The target was a bacterial 4Fe-4S Mo/W bis-MGD-type domain-containing protein.

Target sequence: MEKRDLTCIGCPLGCQITVTMENGEVTDVKGNTCPRGDKYAREEVTNPTRVVTSIVKVEGGNLAAVSVKTKDVIPKGKIFDILDEIKPVVVKAPVKIGDVIVPNVAGTGVDVIATKNIQAV

Starting minibinder: GYEGYSAKELMAELRALIQEIKNSEGGKMSRKQFNEMIEIQKELIKFLRKDMKKEALETLNYFAEEENIEVPTEEMIDFAMMLIDIVQDMQ

Structure prediction before any mutation:
Amino acid sequence: MEKRDLTCIGCPLGCQITVTMENGEVTDVKGNTCPRGDKYAREEVTNPTRVVTSIVKVEGGNLAAVSVKTKDVIPKGKIFDILDEIKPVVVKAPVKIGDVIVPNVAGTGVDVIATKNIQAV
Amino acid sequence: GYEGYSAKELMAELRALIQEIKNSEGGKMSRKQFNEMIEIQKELIKFLRKDMKKEALETLNYFAEEENIEVPTEEMIDFAMMLIDIVQDMQ
Repeated sequence: MEKRDLTCIGCPLGCQITVTMENGEVTDVKGNTCPRGDKYAREEVTNPTRVVTSIVKVEGGNLAAVSVKTKDVIPKGKIFDILDEIKPVVVKAPVKIGDVIVPNVAGTGVDVIATKNIQAV
Repeated sequence: GYEGYSAKELMAELRALIQEIKNSEGGKMSRKQFNEMIEIQKELIKFLRKDMKKEALETLNYFAEEENIEVPTEEMIDFAMMLIDIVQDMQ
């Protein structure tokens, strides 16, 4: 039997949730006040996913870097692999919001996209 | 300030601030919340490996330089959550 304590971010209340697990399976969730808290807690302990945010260097732009993010969630265990793939990338201005900067990052099937426009200079 | 806080204390403060921001109408960060996000994260970055510190600080400084434009609250929260995950895994 394993217990994990979480703070729910699925609703404004920020409930303190305790998840009980046996053999890798969630057996109980306590402390949530709404169904979102229950769902969040179960997913977090079994298959945590995240969005990765970073910057990429830009040549010839009105800014020397552009913010980027994964277009969708990726497995938490892939965060370092994704950051390692982003780190060496340099793009040329102009950059448009939504431009694919790194396709299929770390084999996740998810693209890294630009989140800001950068004008050429 | 947050000098002298442990990594666990800084992560707890940052999580609490993220919850506060998500509780705000429209999900937008106030100037005060923005400044506090920056301050906590600067201290939390000190717990990263040396080569990770540089990249994390550059990203955080990028968001700070954009303060005269509406701060992209979602991207800041995503970065903060990523920073928490990285530091937590190093503990």

Nothing here was measured: every structure and every effect on binding is a prediction.

The first trial, D78F, lowered computed binding. Asp78, in the binder's helix 4, had rested against the target's Val51. Phenylalanine might seem a natural partner for valine, but the variant could not be placed confidently on the target, perhaps because the ring was too bulky. The starting sequence remained the working design.

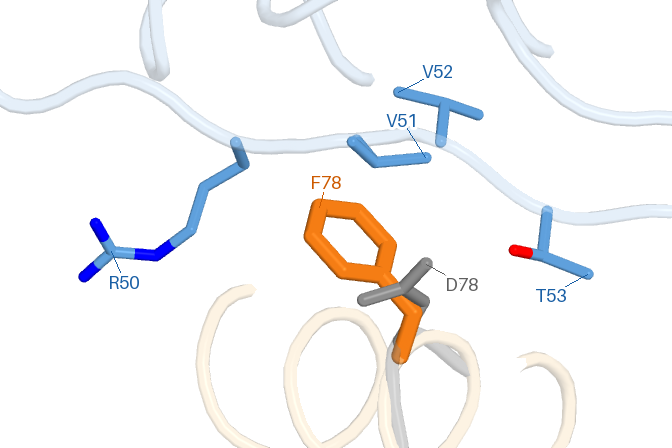
D78F overlaid on the earlier pose near target Arg50, Val51, Val52 and Thr53, with the old side chain gray, the new one orange and target residues blue. In every panel, a dashed line is a polar contact in that particular model; the discussion ignores those that don't recur across predictions.

Q88Y, further along helix 4, was also inferior by the score. The glutamine had only grazed the target's Lys76, and with tyrosine there was no reliable model of the complex. So faint an original contact did little to explain the result.

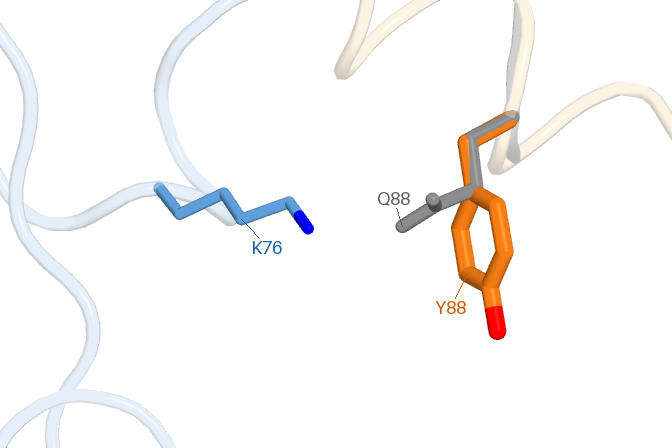
Q88Y overlaid on the earlier pose beside target Lys76.

F79Y gave a predicted loss. The binder's Phe79, again in helix 4, had hardly reached the target's Thr53, yet adding a hydroxyl left the binding mode uncertain. The ring may have occupied a spot ill suited to a polar group.

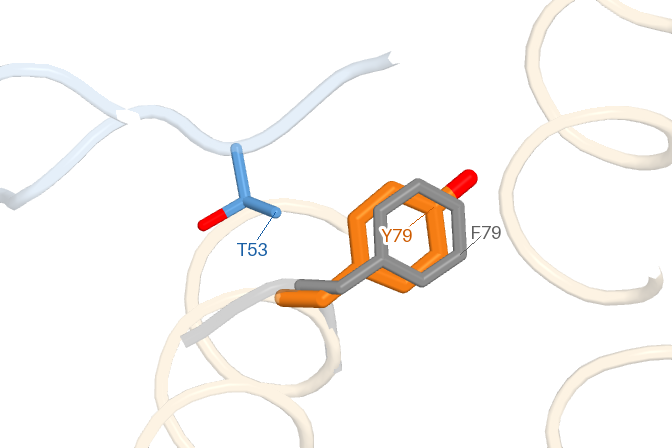
F79Y next to target Thr53.

With E75D, computed binding went up. Glu75 in helix 4 had merely brushed the target's Thr53 and Thr115, whereas aspartate packed against Thr115, hydrogen-bonded to it and formed a salt bridge with the target's Lys69. The shorter side chain probably held the same charge in a better position. Elsewhere, binder Met81 gained contact with target Ile9, and binder Met82 lost contact with target Leu83. This variant became the working design.

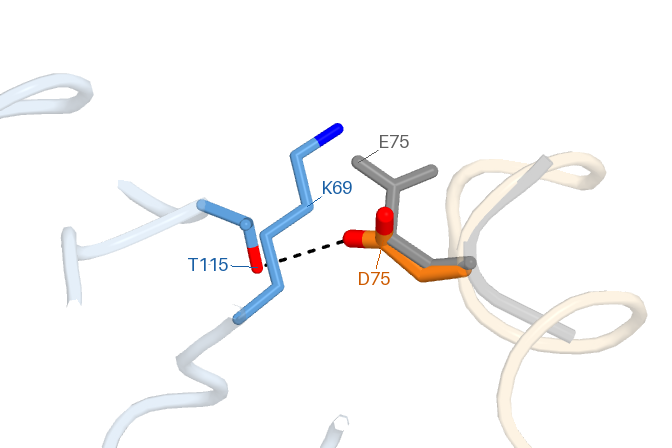
E75D with target Lys69 and Thr115.

I86F brought a large predicted gain and was carried forward too. Both side chains at this helix 4 position lay against Ile79 and Phe80 on a target helix, but the aromatic ring plausibly covered that hydrophobic patch more fully. The binder's Arg15 also began packing on target Pro12 and hydrogen-bonding to the backbone of Cys8 and Pro12. In exchange, binder Tyr62 lost a hydrogen bond to the backbone of target Ala65, and binder Asp85 stopped packing on target Lys76, though their salt bridge remained.

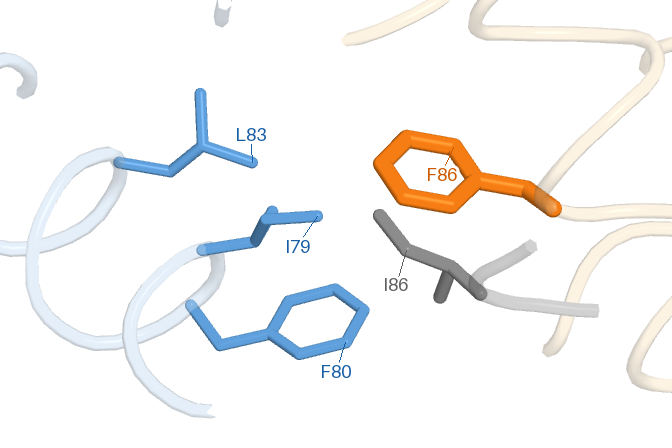
I86F with target Ile79, Phe80 and Leu83.

M81E sent computed binding sharply down. The methionine, in helix 4, had nestled against Ile9 and Pro12 in a target loop, and the glutamate variant found no convincing placement. Pressing a carboxylate against these nonpolar residues would likely cost it its surrounding water with little in return.

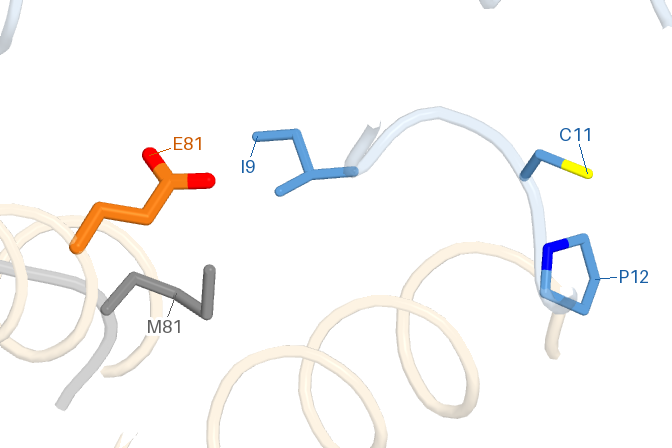
M81E with target Ile9, Cys11 and Pro12.

Y62S was far inferior by the score. Tyr62, in the binder's helix 3, had lain across the target's strand residues Ile55, Ala65, Val66 and Ser67, hydrogen-bonding to both the backbone and side chain of Ser67. Serine kept a hydroxyl but lacked the ring's reach and surface, and the complex could no longer be modelled with confidence.

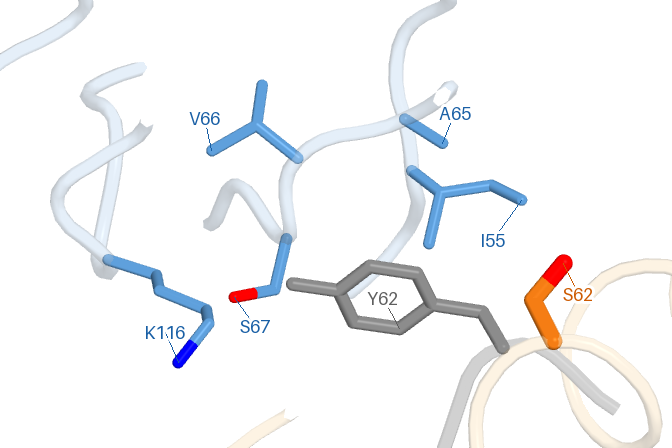
Y62S overlaid on the earlier pose near target Ile55, Ala65, Val66, Ser67 and Lys116.

Y62N likewise produced a large predicted loss, with no dependable pose. Asparagine can hydrogen-bond well, but it too is much smaller than tyrosine. Together, the two trials suggested that this surface needed broad packing as well as a polar group.

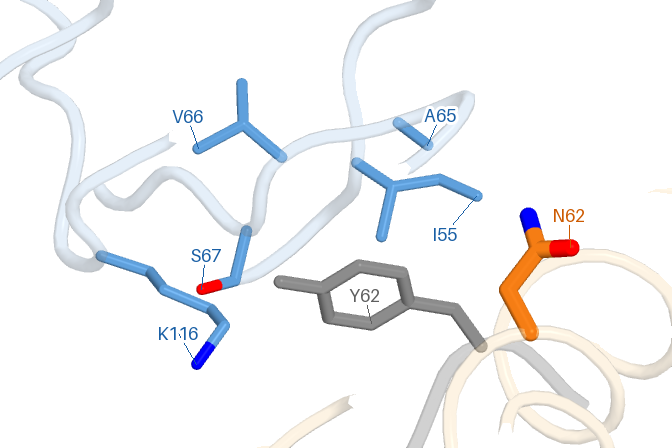
Y62N overlaid on the earlier pose near target Ile55, Ala65, Val66, Ser67 and Lys116.

Computed binding fell steeply with D75N. The aspartate had packed on and hydrogen-bonded to target Thr115, while asparagine only skimmed the target's Thr53 and Ser67. Binder Arg15 and Tyr62 also lost their hydrogen bonds to the backbone of target Pro12 and Ser67, respectively. Since the two side chains are nearly the same size, the charge or its strength as a hydrogen-bond acceptor seemed to matter.

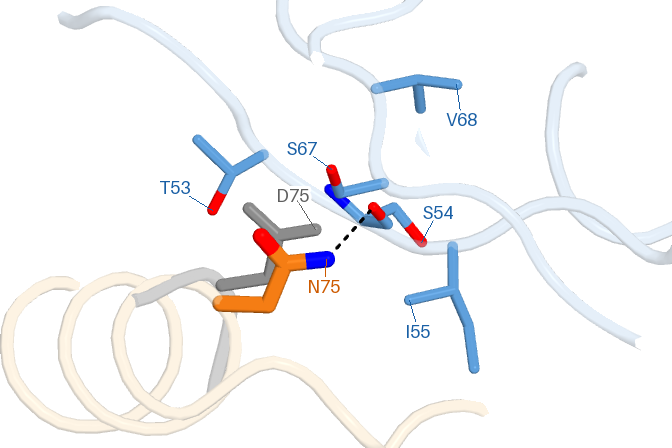
D75N, with the earlier binder overlaid on the new pose, near target Thr53, Ser54, Ile55, Ser67 and Val68.

F86M was inferior by the score. Methionine still touched the target's Phe80 but gave up the contact that phenylalanine had made with Ile79. Being hydrophobic was apparently not enough: the broad, rigid ring seemed to fit this patch better than either a flexible chain or the original branched isoleucine.

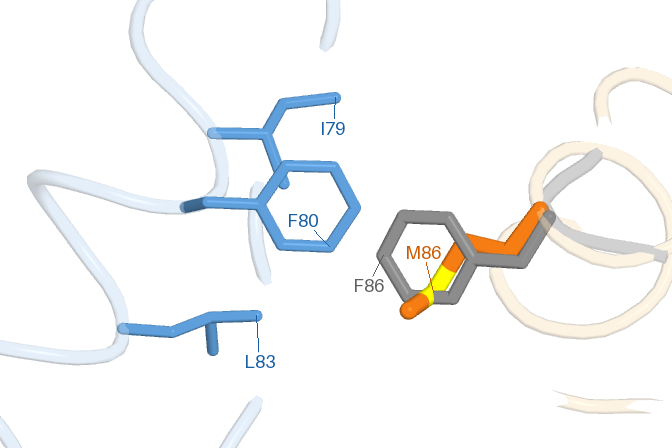
F86M with target Ile79, Phe80 and Leu83.

A large predicted loss followed D85L. Asp85, in helix 4, had formed salt bridges with the target's Arg50 and Lys76 while packing on Ile9 and Arg50. Leucine has a similar shape but cannot pair with positive charges, which probably explained why no well-defined complex emerged.

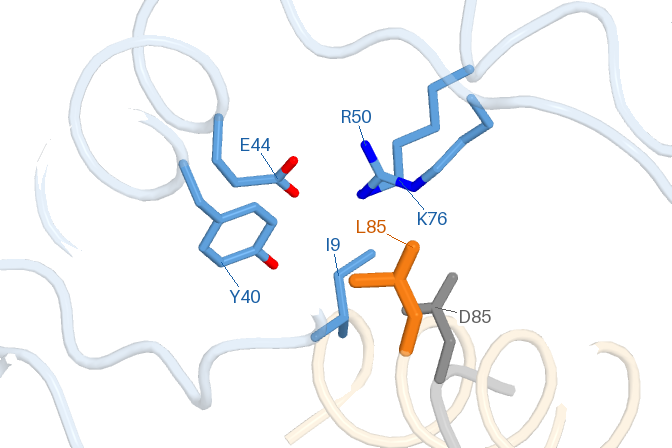
D85L with target Ile9, Tyr40, Glu44, Arg50 and Lys76.

D75E, which restored the starting residue, drove computed binding far down. Aspartate's contacts with target Thr115 gave way to an uncertain pose, even though the charge was preserved. As in the earlier comparison of these residues, the extra methylene appeared to put the carboxylate in the wrong place.

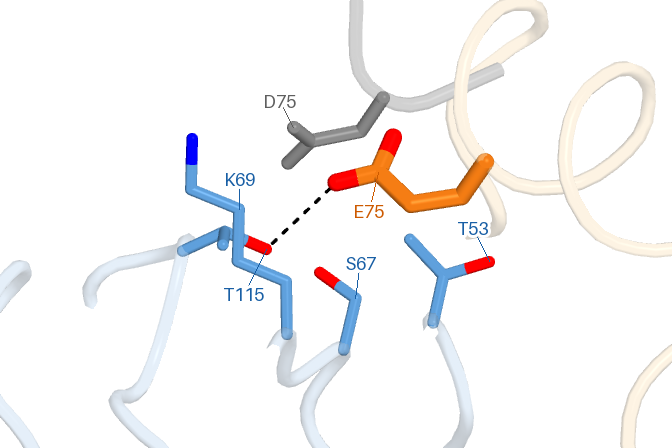
D75E with target Thr53, Ser67, Lys69 and Thr115.

R15L came out far inferior by the score. From helix 1, the arginine had hydrogen-bonded to the backbone of target Cys8 and Pro12 and packed on Pro12 and Gly14. Leucine, whose side chain has no hydrogen-bond donor, made only glancing contact with target Ile9. The interface shifted too: binder Ile18 and Lys22 left target Pro12, and Asp75 stopped packing on target Thr115. New contacts from binder Asn23, Tyr62 and Asp78, to target Pro12, Ala65 and Val51 respectively, did not compensate.

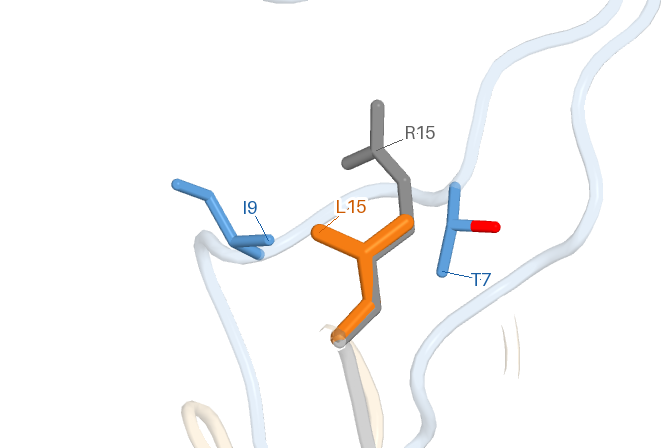
R15L, with the earlier binder overlaid on the new pose, near target Thr7 and Ile9.

R15K also caused a large predicted loss. Lysine retained the positive charge, yet the variant had no trustworthy placement. The target loop therefore seemed to need arginine's longer reach and flat guanidinium group, which can donate hydrogen bonds to several backbone carbonyls at once.

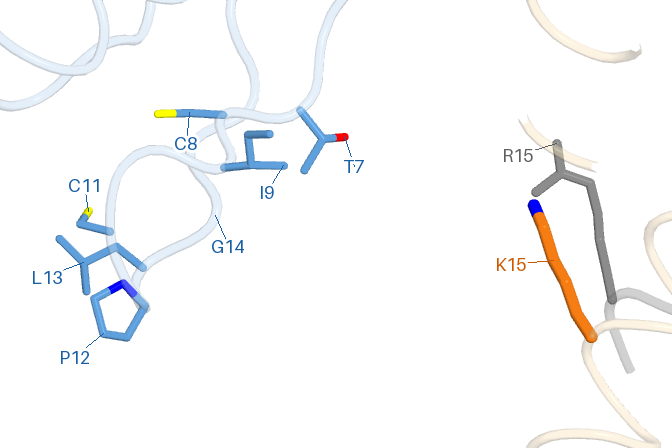
R15K along the target's Thr7, Cys8, Ile9, Cys11, Pro12, Leu13 and Gly14.

With D75Y, computed binding dropped heavily. A bulky neutral ring replaced the small acid that had engaged target Thr115, and the pose became unreliable. Glutamate, asparagine and tyrosine had all fallen short of aspartate, suggesting that both short length and negative charge counted here.

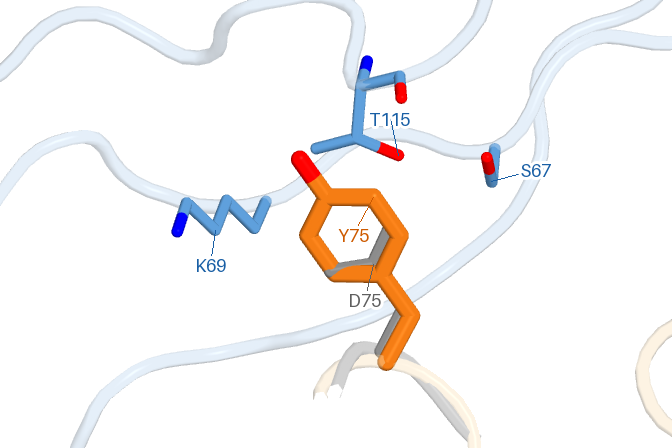
D75Y overlaid on the earlier pose near target Ser67, Lys69 and Thr115.

M52Y was far superior by the score and became the working design. Met52, in the binder's helix 3, had contacted the target's Phe80, and tyrosine kept that contact while extending to Leu83. Binder Arg49 also came to rest on target Phe80, and binder Phe86 reached target Leu83. The added ring probably completed a tighter hydrophobic cluster around this target helix.

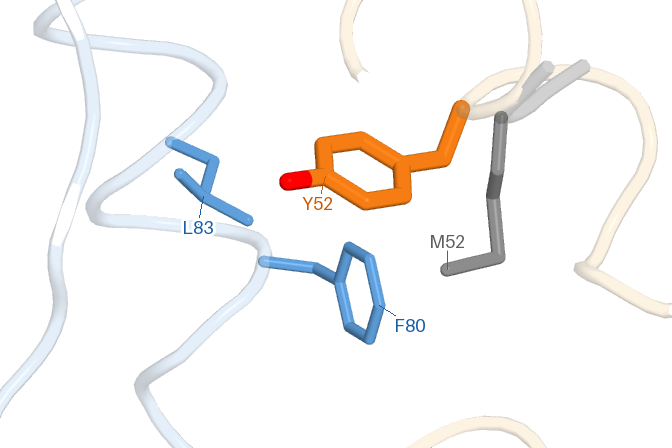
M52Y with target Phe80 and Leu83.

Q88I led to a large predicted loss. Although peripheral at the start, Gln88 by now packed on the target's Thr7 and hydrogen-bonded to its backbone. Isoleucine made no lasting contact with the target. Binder Arg15 also lost its packing on target Pro12 and its hydrogen bonds to the backbone of Cys11 and Pro12, so the glutamine may have helped hold the binder against that loop.

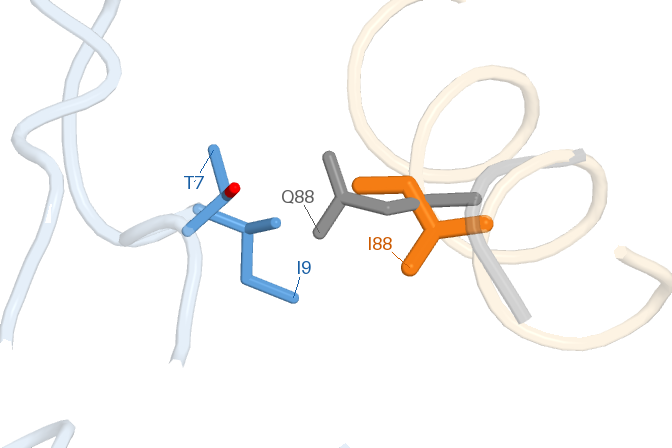
Q88I with target Thr7 and Ile9.

T59M took computed binding down. The threonine, in helix 3, had sat against the target's Ser54 and Ile55, and methionine kept both contacts and added Thr53. However, binder Phe63 lost its packing on target Ser67, as did binder Asp75 on target Thr115. The longer side chain may have gained its own contact by nudging its neighbors away.

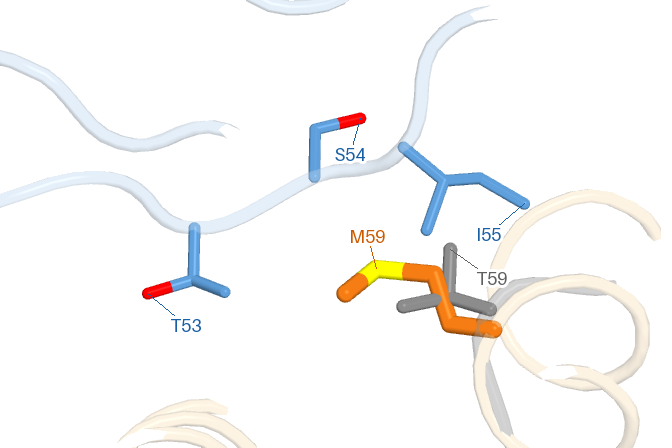
T59M with target Thr53, Ser54 and Ile55.

The best design overall was E75D+I86F+M52Y, which was far superior to the start by the score and had a confidently predicted interface.

Final sequence: GYEGYSAKELMAELRALIQEIKNSEGGKMSRKQFNEMIEIQKELIKFLRKDYKKEALETLNYFAEEENIEVPTEDMIDFAMMLIDFVQDMQ

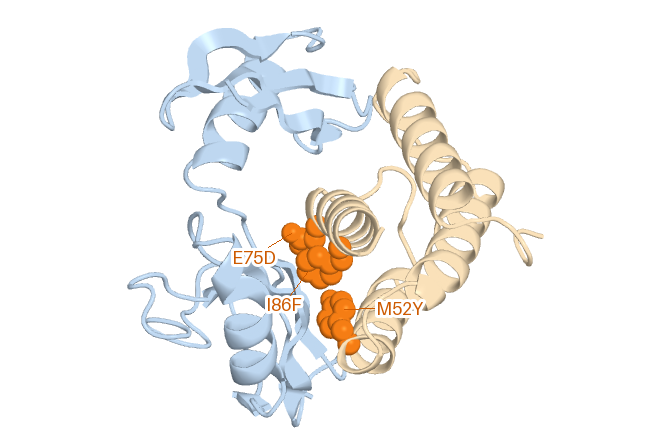
The whole final complex, with the target pale blue, the binder pale orange and the side chains that differ from the start as orange spheres.

Against this target, the predictions favored aromatic rings at binder positions 52 and 86 to cover the hydrophobic patch of target Ile79, Phe80 and Leu83, and tyrosine at 62 to span the strands around target Ile55 and Ser67. Along the target's Thr7 to Gly14 stretch, they favored Arg15 and Gln88 for backbone hydrogen bonds and nonpolar Met81 for packing. They also preferred aspartate at 85, facing target Arg50 and Lys76, and specifically aspartate at 75, beside target Thr115.

The changes to avoid, by the same predictions, were shrinking Tyr62, putting an acid at 81, replacing the hydrogen-bonding or salt-bridging residues with hydrophobic ones, and adding bulk at 59, 78, 79 or 88. Even conservative swaps, such as lysine for Arg15 or glutamate for Asp75, carried large predicted costs, so side-chain length and geometry appeared to matter alongside charge.